# Editing a nanobody against cingulin

The target is cingulin from Lactococcus chungangensis, possibly a single domain of it: MVNRDKSADERFQYNVKIQHHEQQMDEFSHDFCRYLEQLSRTRDTLRRNFESEMSLREESRDRNAKYDSALEETQYHFRQRLRLFDEQLETGEHLRHKAMHQLDDEREQLLKERNSLPWE

The starting nanobody, numbered sequentially along its chain like the target: EVQLVESGGGLVQAGGSLRLSCAASGSISSALVMGWYRQAPGKQRVVVASIFSSGSTDYSNSVKGRFTISRDNAKNTVYLQMNSLKPEDTAVYYCWLFTRSFNNYWGQGTQVTVSS

The two are predicted to dock like this:
């Protein structure tokens, strides 16, 4: 006669938790990558809008040196905004990496707990 | 769901200190990472500090050594201790968190103004 073993039930419950956690990790990674892609698209839109504005101003370049100075200031501010976006993307990727590492540590802790259960 | 409410902002002289609090309407033990972002006028929102459920912390280079992030799970609260404040720290500070299900929550923000 096979008796129900409390460790067998606990081991099964850990396996369910681990599978759910691995699925959660996959979904988290996918969603975070989509978030970073959206940030990158926002930056690319900013660049395209700036390039379009500069093209229009170049068509008007018969203006004097004062126009050239205003153009240089606009390019400087645009470069500063792009640098801030690049910093946000880099920081976001660092955050994603650390978050995934934390999730993997949690998965490994569940494995460790399951593997420590006594056998019959 | 989680709601975040910041407090502790205000006007302070350069060199002074402020402590920001972020009260959560639920257990923050479910948060994978929590943090503070700030947005200066006309600029993009940028990270200031983060704290992970492991206890690991990160700081932007501009605040390292001056700011300390901490969490108190019993009070459902995350703190940002801001010391040696500079006019460059003037911004709206936002509390923020991710859960393990990639649910992303933001507070309404609290204004910090540092006068020279």
């Amino acid at each position: 006669m096979v008796n129900r073993d409390k460790s067998a039930d606990e081991r099964f419950q850990y396996n369910v938790k681990i599978q759910h956690h691995e699925q959660q990790m996959d979904e988290f990674s996918h969603d975070f990558c989509r978030y970073l892609e959206q940030l990158s698209r926002t930056r690319d839109t900013l660049r395209r809008n700036f390039e379009s504005e500069m093209s229009l101003r170049e068509e008007s370049r018969d203006r004097n040196a004062k126009y050239d100075s205003a153009l240089e200031e606009t390019q400087y501010h645009f470069r500063q905004r792009l640098r801030l976006f690049d910093e946000q993307l880099e920081t976001g990727e660092h955050l994603r990496h650390k978050a995934m590492h934390q999730l993997d540590d949690e998965r490994e802790q569940l494995l460790k707990e399951r593997n420590s259960l006594p056998w019959e | 769901e989680v709601q975040l409410v910041e407090s502790g902002g205000g006007l302070v002289q350069a060199g002074g200190s402020l402590r920001l609090s972020c009260a959560a309407s639920g257990s923050i033990s479910s948060a994978l990472v929590m943090g503070w972002y700030r947005q200066a006028p006309g600029k993009q929102r940028v990270v200031v500090a983060s704290i992970f459920s492991s206890g690991s912390t990160d700081y932007s280079n501009s605040v390292k050594g001056r700011f300390t992030i901490s969490r108190d799970n019993a009070k459902n609260t995350v703190y940002l201790q801001m010391n040696s404040l500079k006019p460059e720290d003037t911004a709206v500070y936002y509390c923020w968190l991710f859960t393990r299900s990639f649910n992303n929550y933001w507070g309404q923000g609290t204004q910090v103004t540092v006068s020279s």

All structures and binding outcomes here come from computer predictions, not measurements.

## Round 1: V33L

Probably, V33L leaves the binder holding the target less tightly, so the starting design remains the reference. The binder's V33, in CDR1, only grazes target L95. With leucine there, the complex cannot be modelled reliably. The site may lack room for a longer side chain.

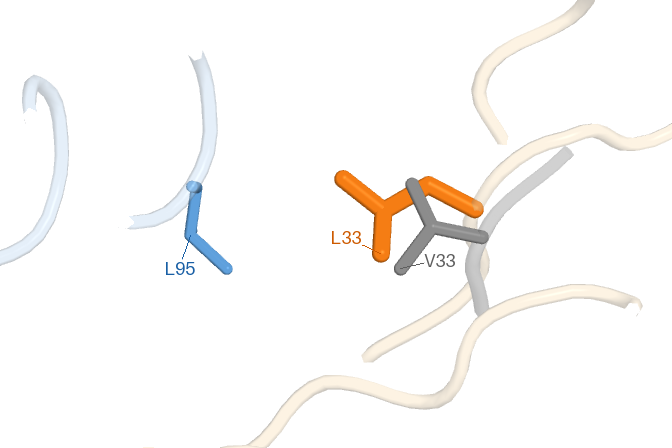
V33L near target L95, with the old side chain in gray, the new one in orange and the target's residues in blue. Dashes in these pictures mark polar contacts in a single prediction; only those that persist from model to model count as bonds in the text.

## Round 2: V33A/S101G/F102M

Checked in silico, V33A/S101G/F102M looks like a major downgrade and is dropped. In the binder's CDR3, S101 hydrogen-bonds to target Q24, and F102 lies against target F28, D31, F32 and Y35. The variant has no dependable pose. Losing that ring is a plausible cause, but the three edits cannot be separated.

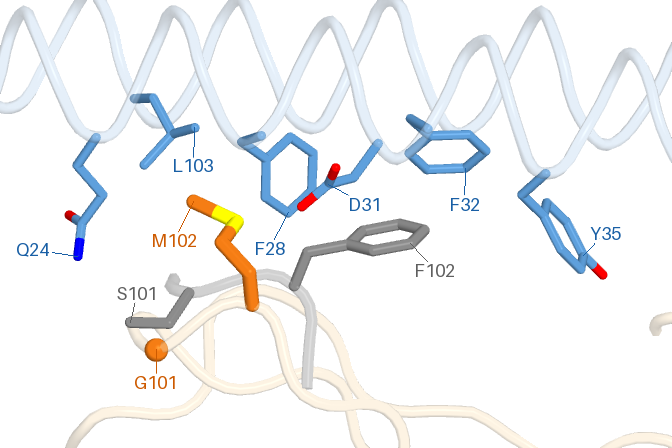
S101G/F102M laid onto the earlier pose, with target Q24, F28, D31, F32 and Y35.

## Round 3: V33R

V33R is evaluated for its effect on binding, and the predicted call is strongly unfavorable. Again no reliable pose emerges. A long, charged side chain presumably suits the space near hydrophobic target L95 poorly. Since leucine also loses, the site may prefer something compact, and the reference keeps valine.

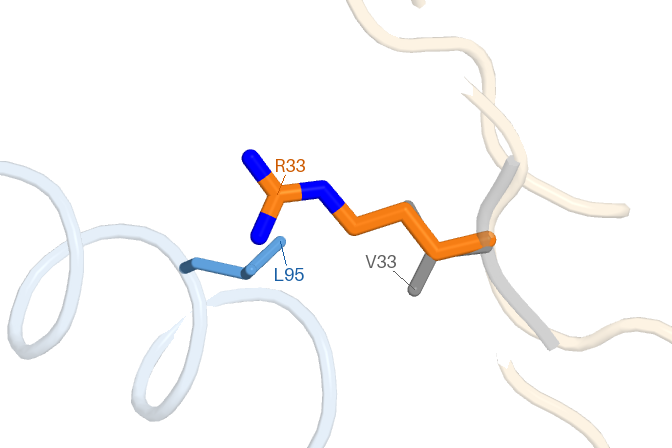
V33R laid onto the earlier pose, near target L95.

## Round 4: S54L/T57K/F98Q

It seems from the prediction that S54L/T57K/F98Q is highly favorable to binding, and it becomes the reference. In the binder's CDR2, S54 has a hydrogen bond to target Q102; leucine instead rests against Q102, D105 and E106. Binder position 57 only brushes target K98 either way. In CDR3, the new Q98 contacts target F28, whereas phenylalanine contacts target F32.

Elsewhere, binder F52 gains contact with target Q102 and binder S53 hydrogen-bonds to target E106, while binder D58 loses its salt bridge to target K98. Broader coverage of this helix may explain the gain, though no single edit can take the credit.

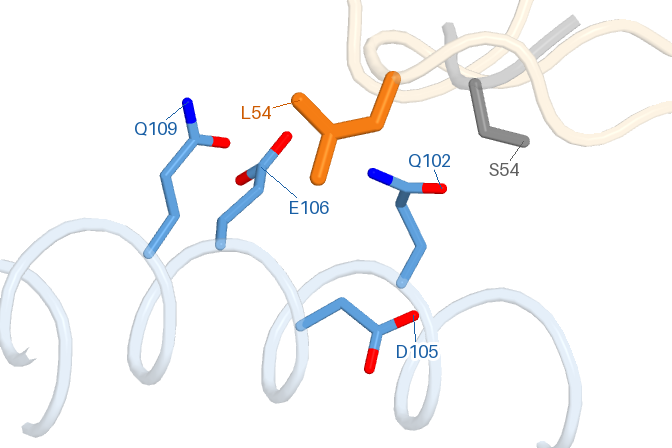
S54L with target Q102, D105, E106 and Q109.

## Round 5: F52W

In the model, F52W probably leaves the binder gripping the target more tightly, and it is carried forward. The binder's F52 in CDR2 covers target K98, A99 and Q102, and tryptophan extends this to L95. Binder D58 regains its salt bridge to target K98 but loses a hydrogen bond to target H94. The larger ring plausibly helps by covering more nonpolar surface.

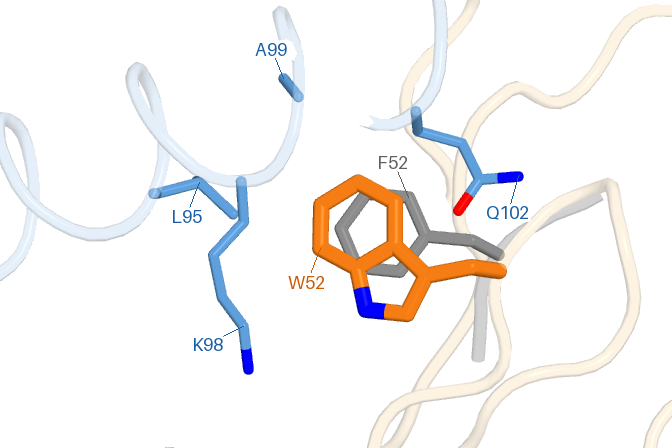
F52W with target L95, K98, A99 and Q102.

## Round 6: R100L

Checked computationally, R100L looks like a severe downgrade and is not kept. The binder's R100, in CDR3, lies along target Q24 and L103 and forms a salt bridge with E106. The variant adopts a different pose, with leucine against target Y35, Q38, L39 and T42 and a backbone hydrogen bond to T42. This suggests that arginine's reach and charge help hold the original pose.

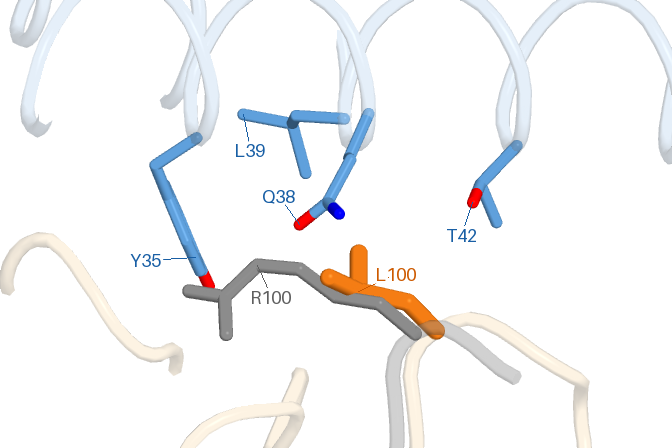
R100L with the old binder laid onto the new pose, beside target Y35, Q38, L39 and T42.

## Round 7: F102L

For F102L, the computed call on binding is strongly unfavorable, and the reference stands. Leucine still meets target F28, D31 and F32 but no longer Y35, and binder Q98 loses its contact with target F28. Hydrophobicity alone is apparently insufficient: this aromatic patch seems to need a broad, flat ring.

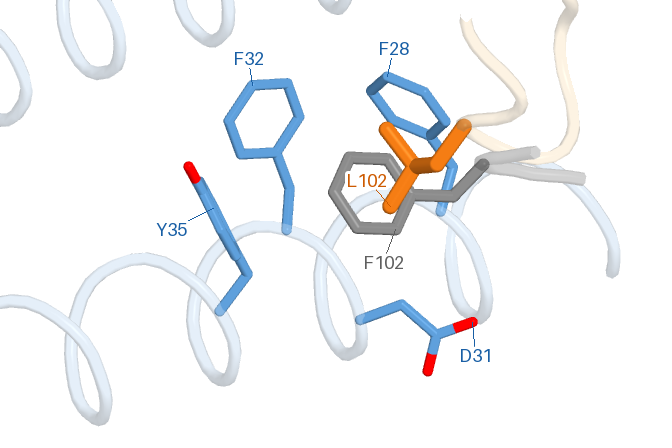
F102L with target F28, D31, F32 and Y35.

## Round 8: S53N

It seems that S53N, placed in the reference, is very unfavorable to predicted binding, so serine stays. The binder's S53 in CDR2 hydrogen-bonds to target Q102 and E106, while asparagine keeps only the bond to E106. The larger amide may fit poorly where a small hydroxyl serves both partners.

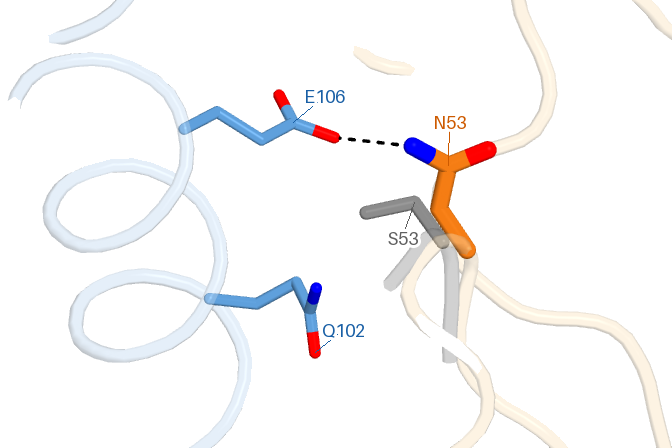
S53N with target Q102 and E106.

## Round 9: L32F

Probably, L32F leaves the binder attached far less tightly, and it is set aside. The binder's L32, in CDR1, nestles among target F28, A99, Q102 and L103. With phenylalanine, the prediction settles on no trustworthy arrangement. A rigid ring may be too bulky for a largely nonpolar site that leucine already fills.

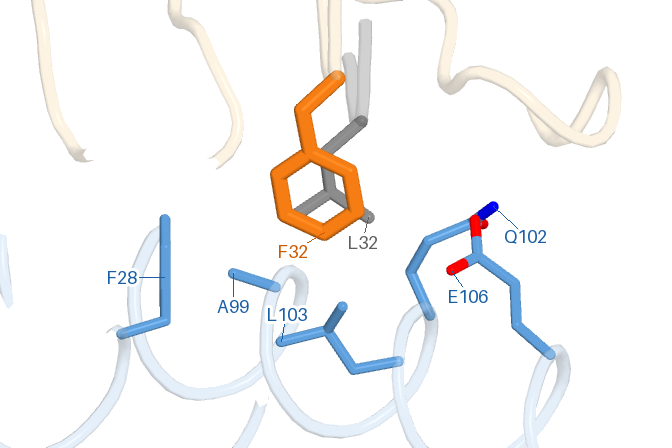
L32F with target F28, A99, Q102, L103 and E106.

## Round 10: Q98I

Checked in silico, Q98I looks like a wash, and the reference is unchanged. Both side chains contact target F28, and the binder's framework Q44 gains a hydrogen bond to target E87. Making this position nonpolar without reaching new partners appears to add little.

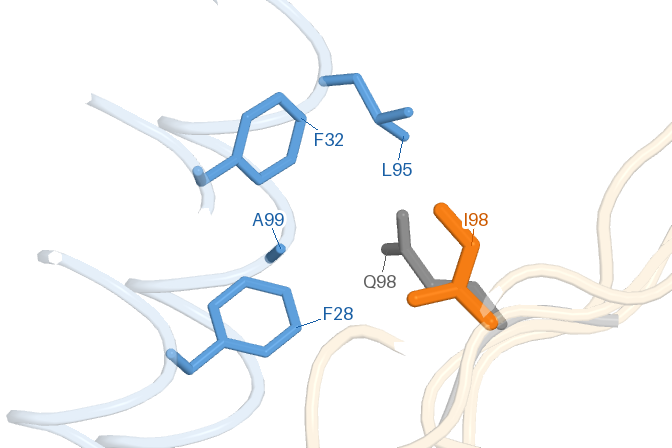
Q98I with target F28, F32, L95 and A99.

## Round 11: Q98M

Q98M is evaluated next, and the predicted call on binding is favorable, making it the reference. Glutamine contacts only target F28, while methionine also reaches target F32 and L95. Its unbranched, flexible, nonpolar chain probably follows this hydrophobic surface better than polar glutamine or the shorter, branched isoleucine.

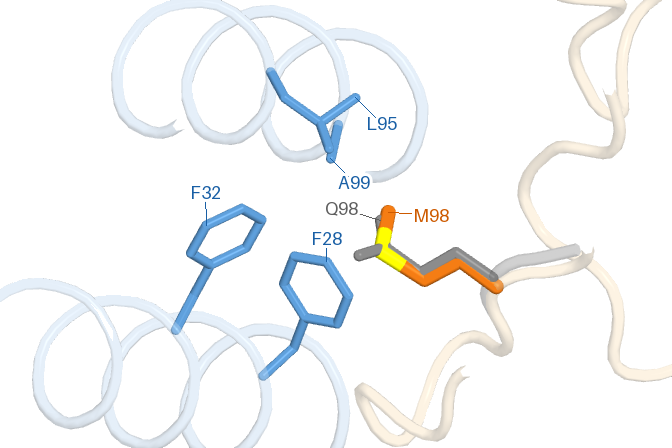
Q98M with target F28, F32, L95 and A99.

## Round 12: L54Y

It seems from the model that L54Y is very unfavorable to binding, so leucine is retained. Tyrosine touches the same target residues, Q102, D105 and E106, so the contacts do not explain the drop. The larger ring may simply sit awkwardly on the helix.

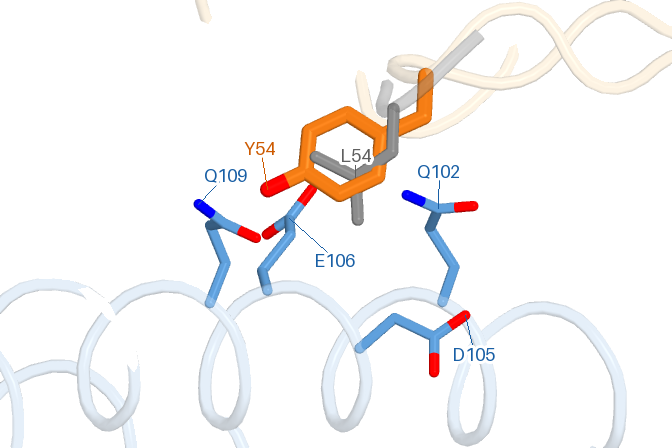
L54Y with target Q102, D105, E106 and Q109.

## Round 13: W52Y

Probably, W52Y leaves the binder holding on about as tightly, and the reference keeps tryptophan. Tyrosine retains target K98 and Q102 but gives up L95 and A99. Binder S56 replaces S53 in hydrogen-bonding to target Q102, and binder D58 trades its salt bridge with target K98 for a hydrogen bond to H94. These exchanges may offset the smaller ring.

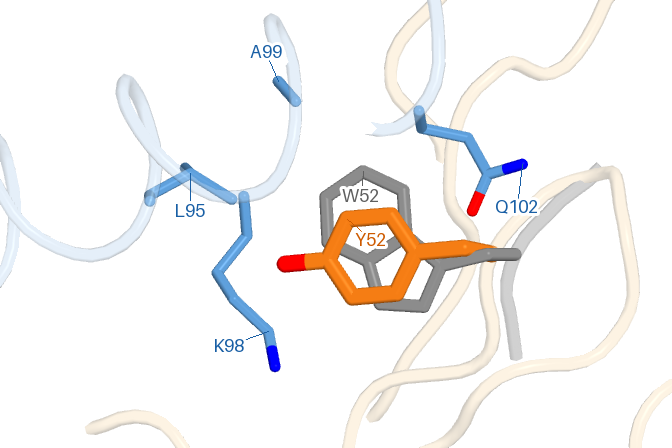
W52Y with target L95, K98, A99 and Q102.

## Round 14: T99D

Checked computationally, T99D looks like an even trade and is not adopted. Binder position 99, in CDR3, hardly reaches target F28 with either side chain. The added charge is probably too peripheral to matter.

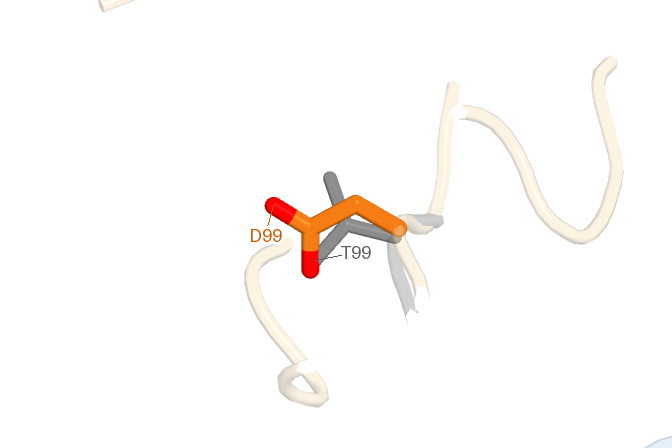
T99D, with no target residue close enough to be drawn.

## Round 15: S101R

For S101R, the predicted call on binding is neutral, and serine stays. In the current reference, binder S101 only skims target Q24, F28 and D31, and arginine does the same. It forms no salt bridge with D31, so being near an acidic residue seems insufficient by itself.

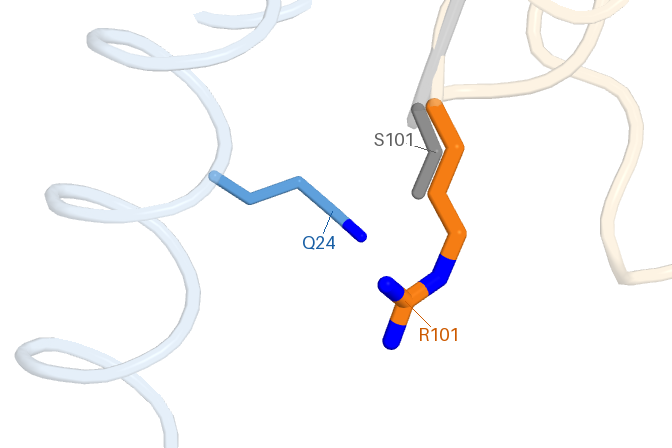
S101R beside target Q24.

## Round 16: L32D/L54G/F102D

It seems that L32D/L54G/F102D is deeply unfavorable to modelled binding, and it is discarded. No credible pose remains. Binder L32 and F102, which both meet target F28, become charged, while glycine removes the side chain lying against target Q102, D105 and E106. Burying carboxylates on nonpolar surface is generally costly, but the blame cannot be divided among these edits.

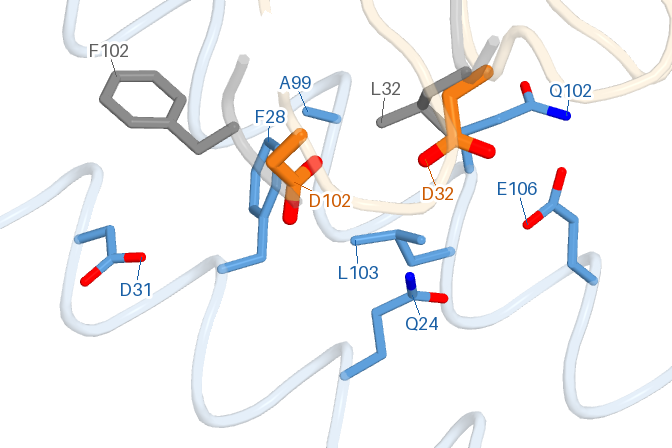
L32D/F102D laid onto the earlier pose, with target F28, D31, A99, Q102 and L103.

## Round 17: R100S

Probably, R100S leaves the binder with a far weaker hold, so arginine remains. The variant cannot be placed with confidence. Serine has neither the length to lie along target Q24 and L103 nor the charge to pair with E106. Together with the leucine result, this suggests the site needs a long, positive side chain.

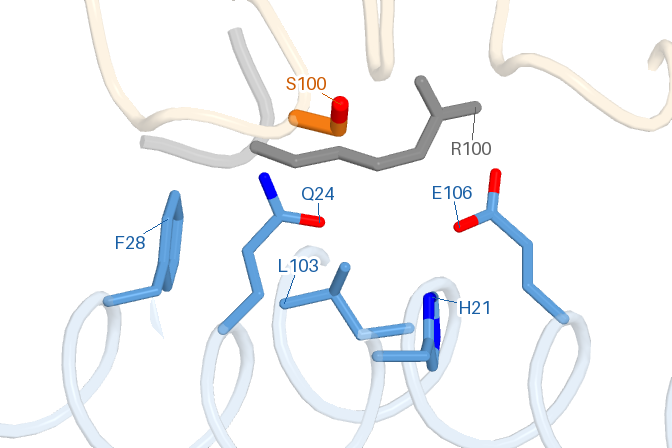
R100S laid onto the earlier pose, with target H21, Q24, F28, L103 and E106.

## Round 18: W52F

Checked in silico, W52F looks like a wash, and tryptophan stays. Phenylalanine keeps target L95, K98 and Q102 but loses A99. Binder S53, S56 and D58 swap contacts as they do with tyrosine, and binder Q44 gains a hydrogen bond to target Q88. Tryptophan's advantage in round 5 thus does not recur with binder M98 present, so it may depend on context.

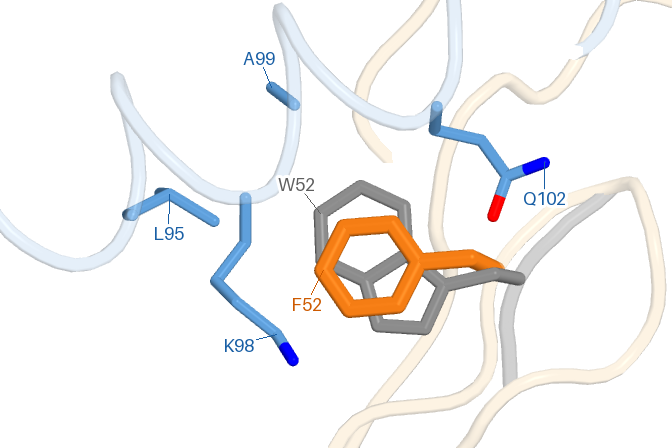
W52F with target L95, K98, A99 and Q102.

## Round 19: S101V

S101V is evaluated for binding, and the computed call is neutral, leaving the reference as it is. Valine settles against target Q24 and E27, where serine makes only glancing contacts, but binder M98 loses touch with target F32. The gain and loss may cancel.

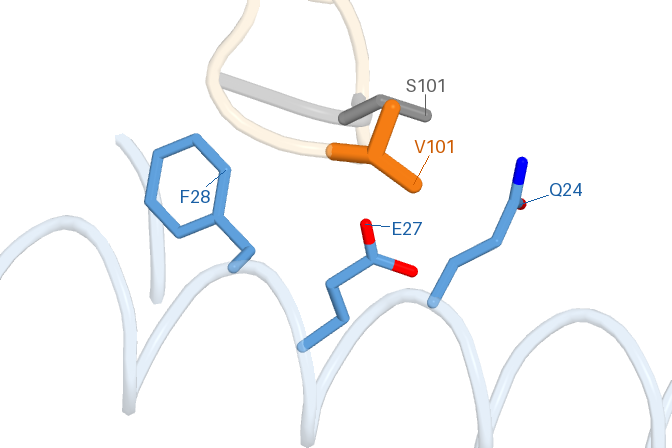
S101V with target Q24, E27 and F28.

## The resulting design and what the target favors

The best design comes from round 11: EVQLVESGGGLVQAGGSLRLSCAASGSISSALVMGWYRQAPGKQRVVVASIWSLGSKDYSNSVKGRFTISRDNAKNTVYLQMNSLKPEDTAVYYCWLMTRSFNNYWGQGTQVTVSS

It differs from the start by F52W/S54L/T57K/F98M and is predicted to bind far better, with a confidently modelled interface.

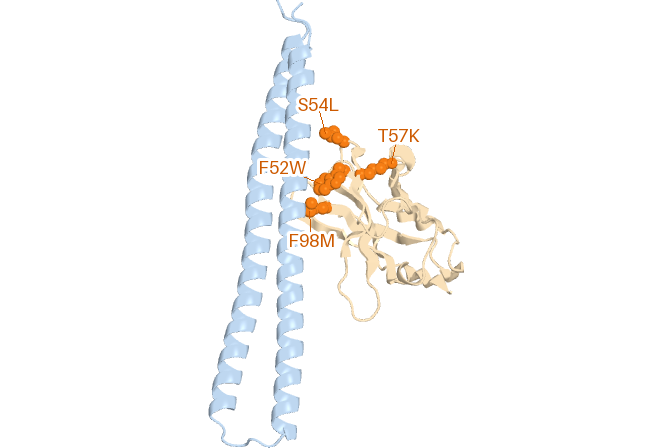
The final complex, with the target in pale blue, the binder in pale orange and side chains that differ from the start as orange spheres.

The predictions favor well-fitted nonpolar side chains on the target's helices. Binder F102 supplies a ring for the patch around target F28, F32 and Y35, binder L32 fits among target F28, A99 and L103, and flexible binder M98 spans target F28, F32 and L95. Binder position 52 takes an aromatic ring along target K98 and Q102, with tryptophan, tyrosine and phenylalanine comparable in the final design. Leucine suits binder position 54, though its benefit is never isolated.

Around target E106, the predictions favor a long, positive R100 and a small, hydrogen-bonding S53 on the binder. Binder positions 99 and 101 tolerate the substitutions tried singly, without gain. The changes to avoid in the binder are extra bulk at 32, 33 and 53, tyrosine at 54, a short uncharged residue at 100, and loss of the ring at 102.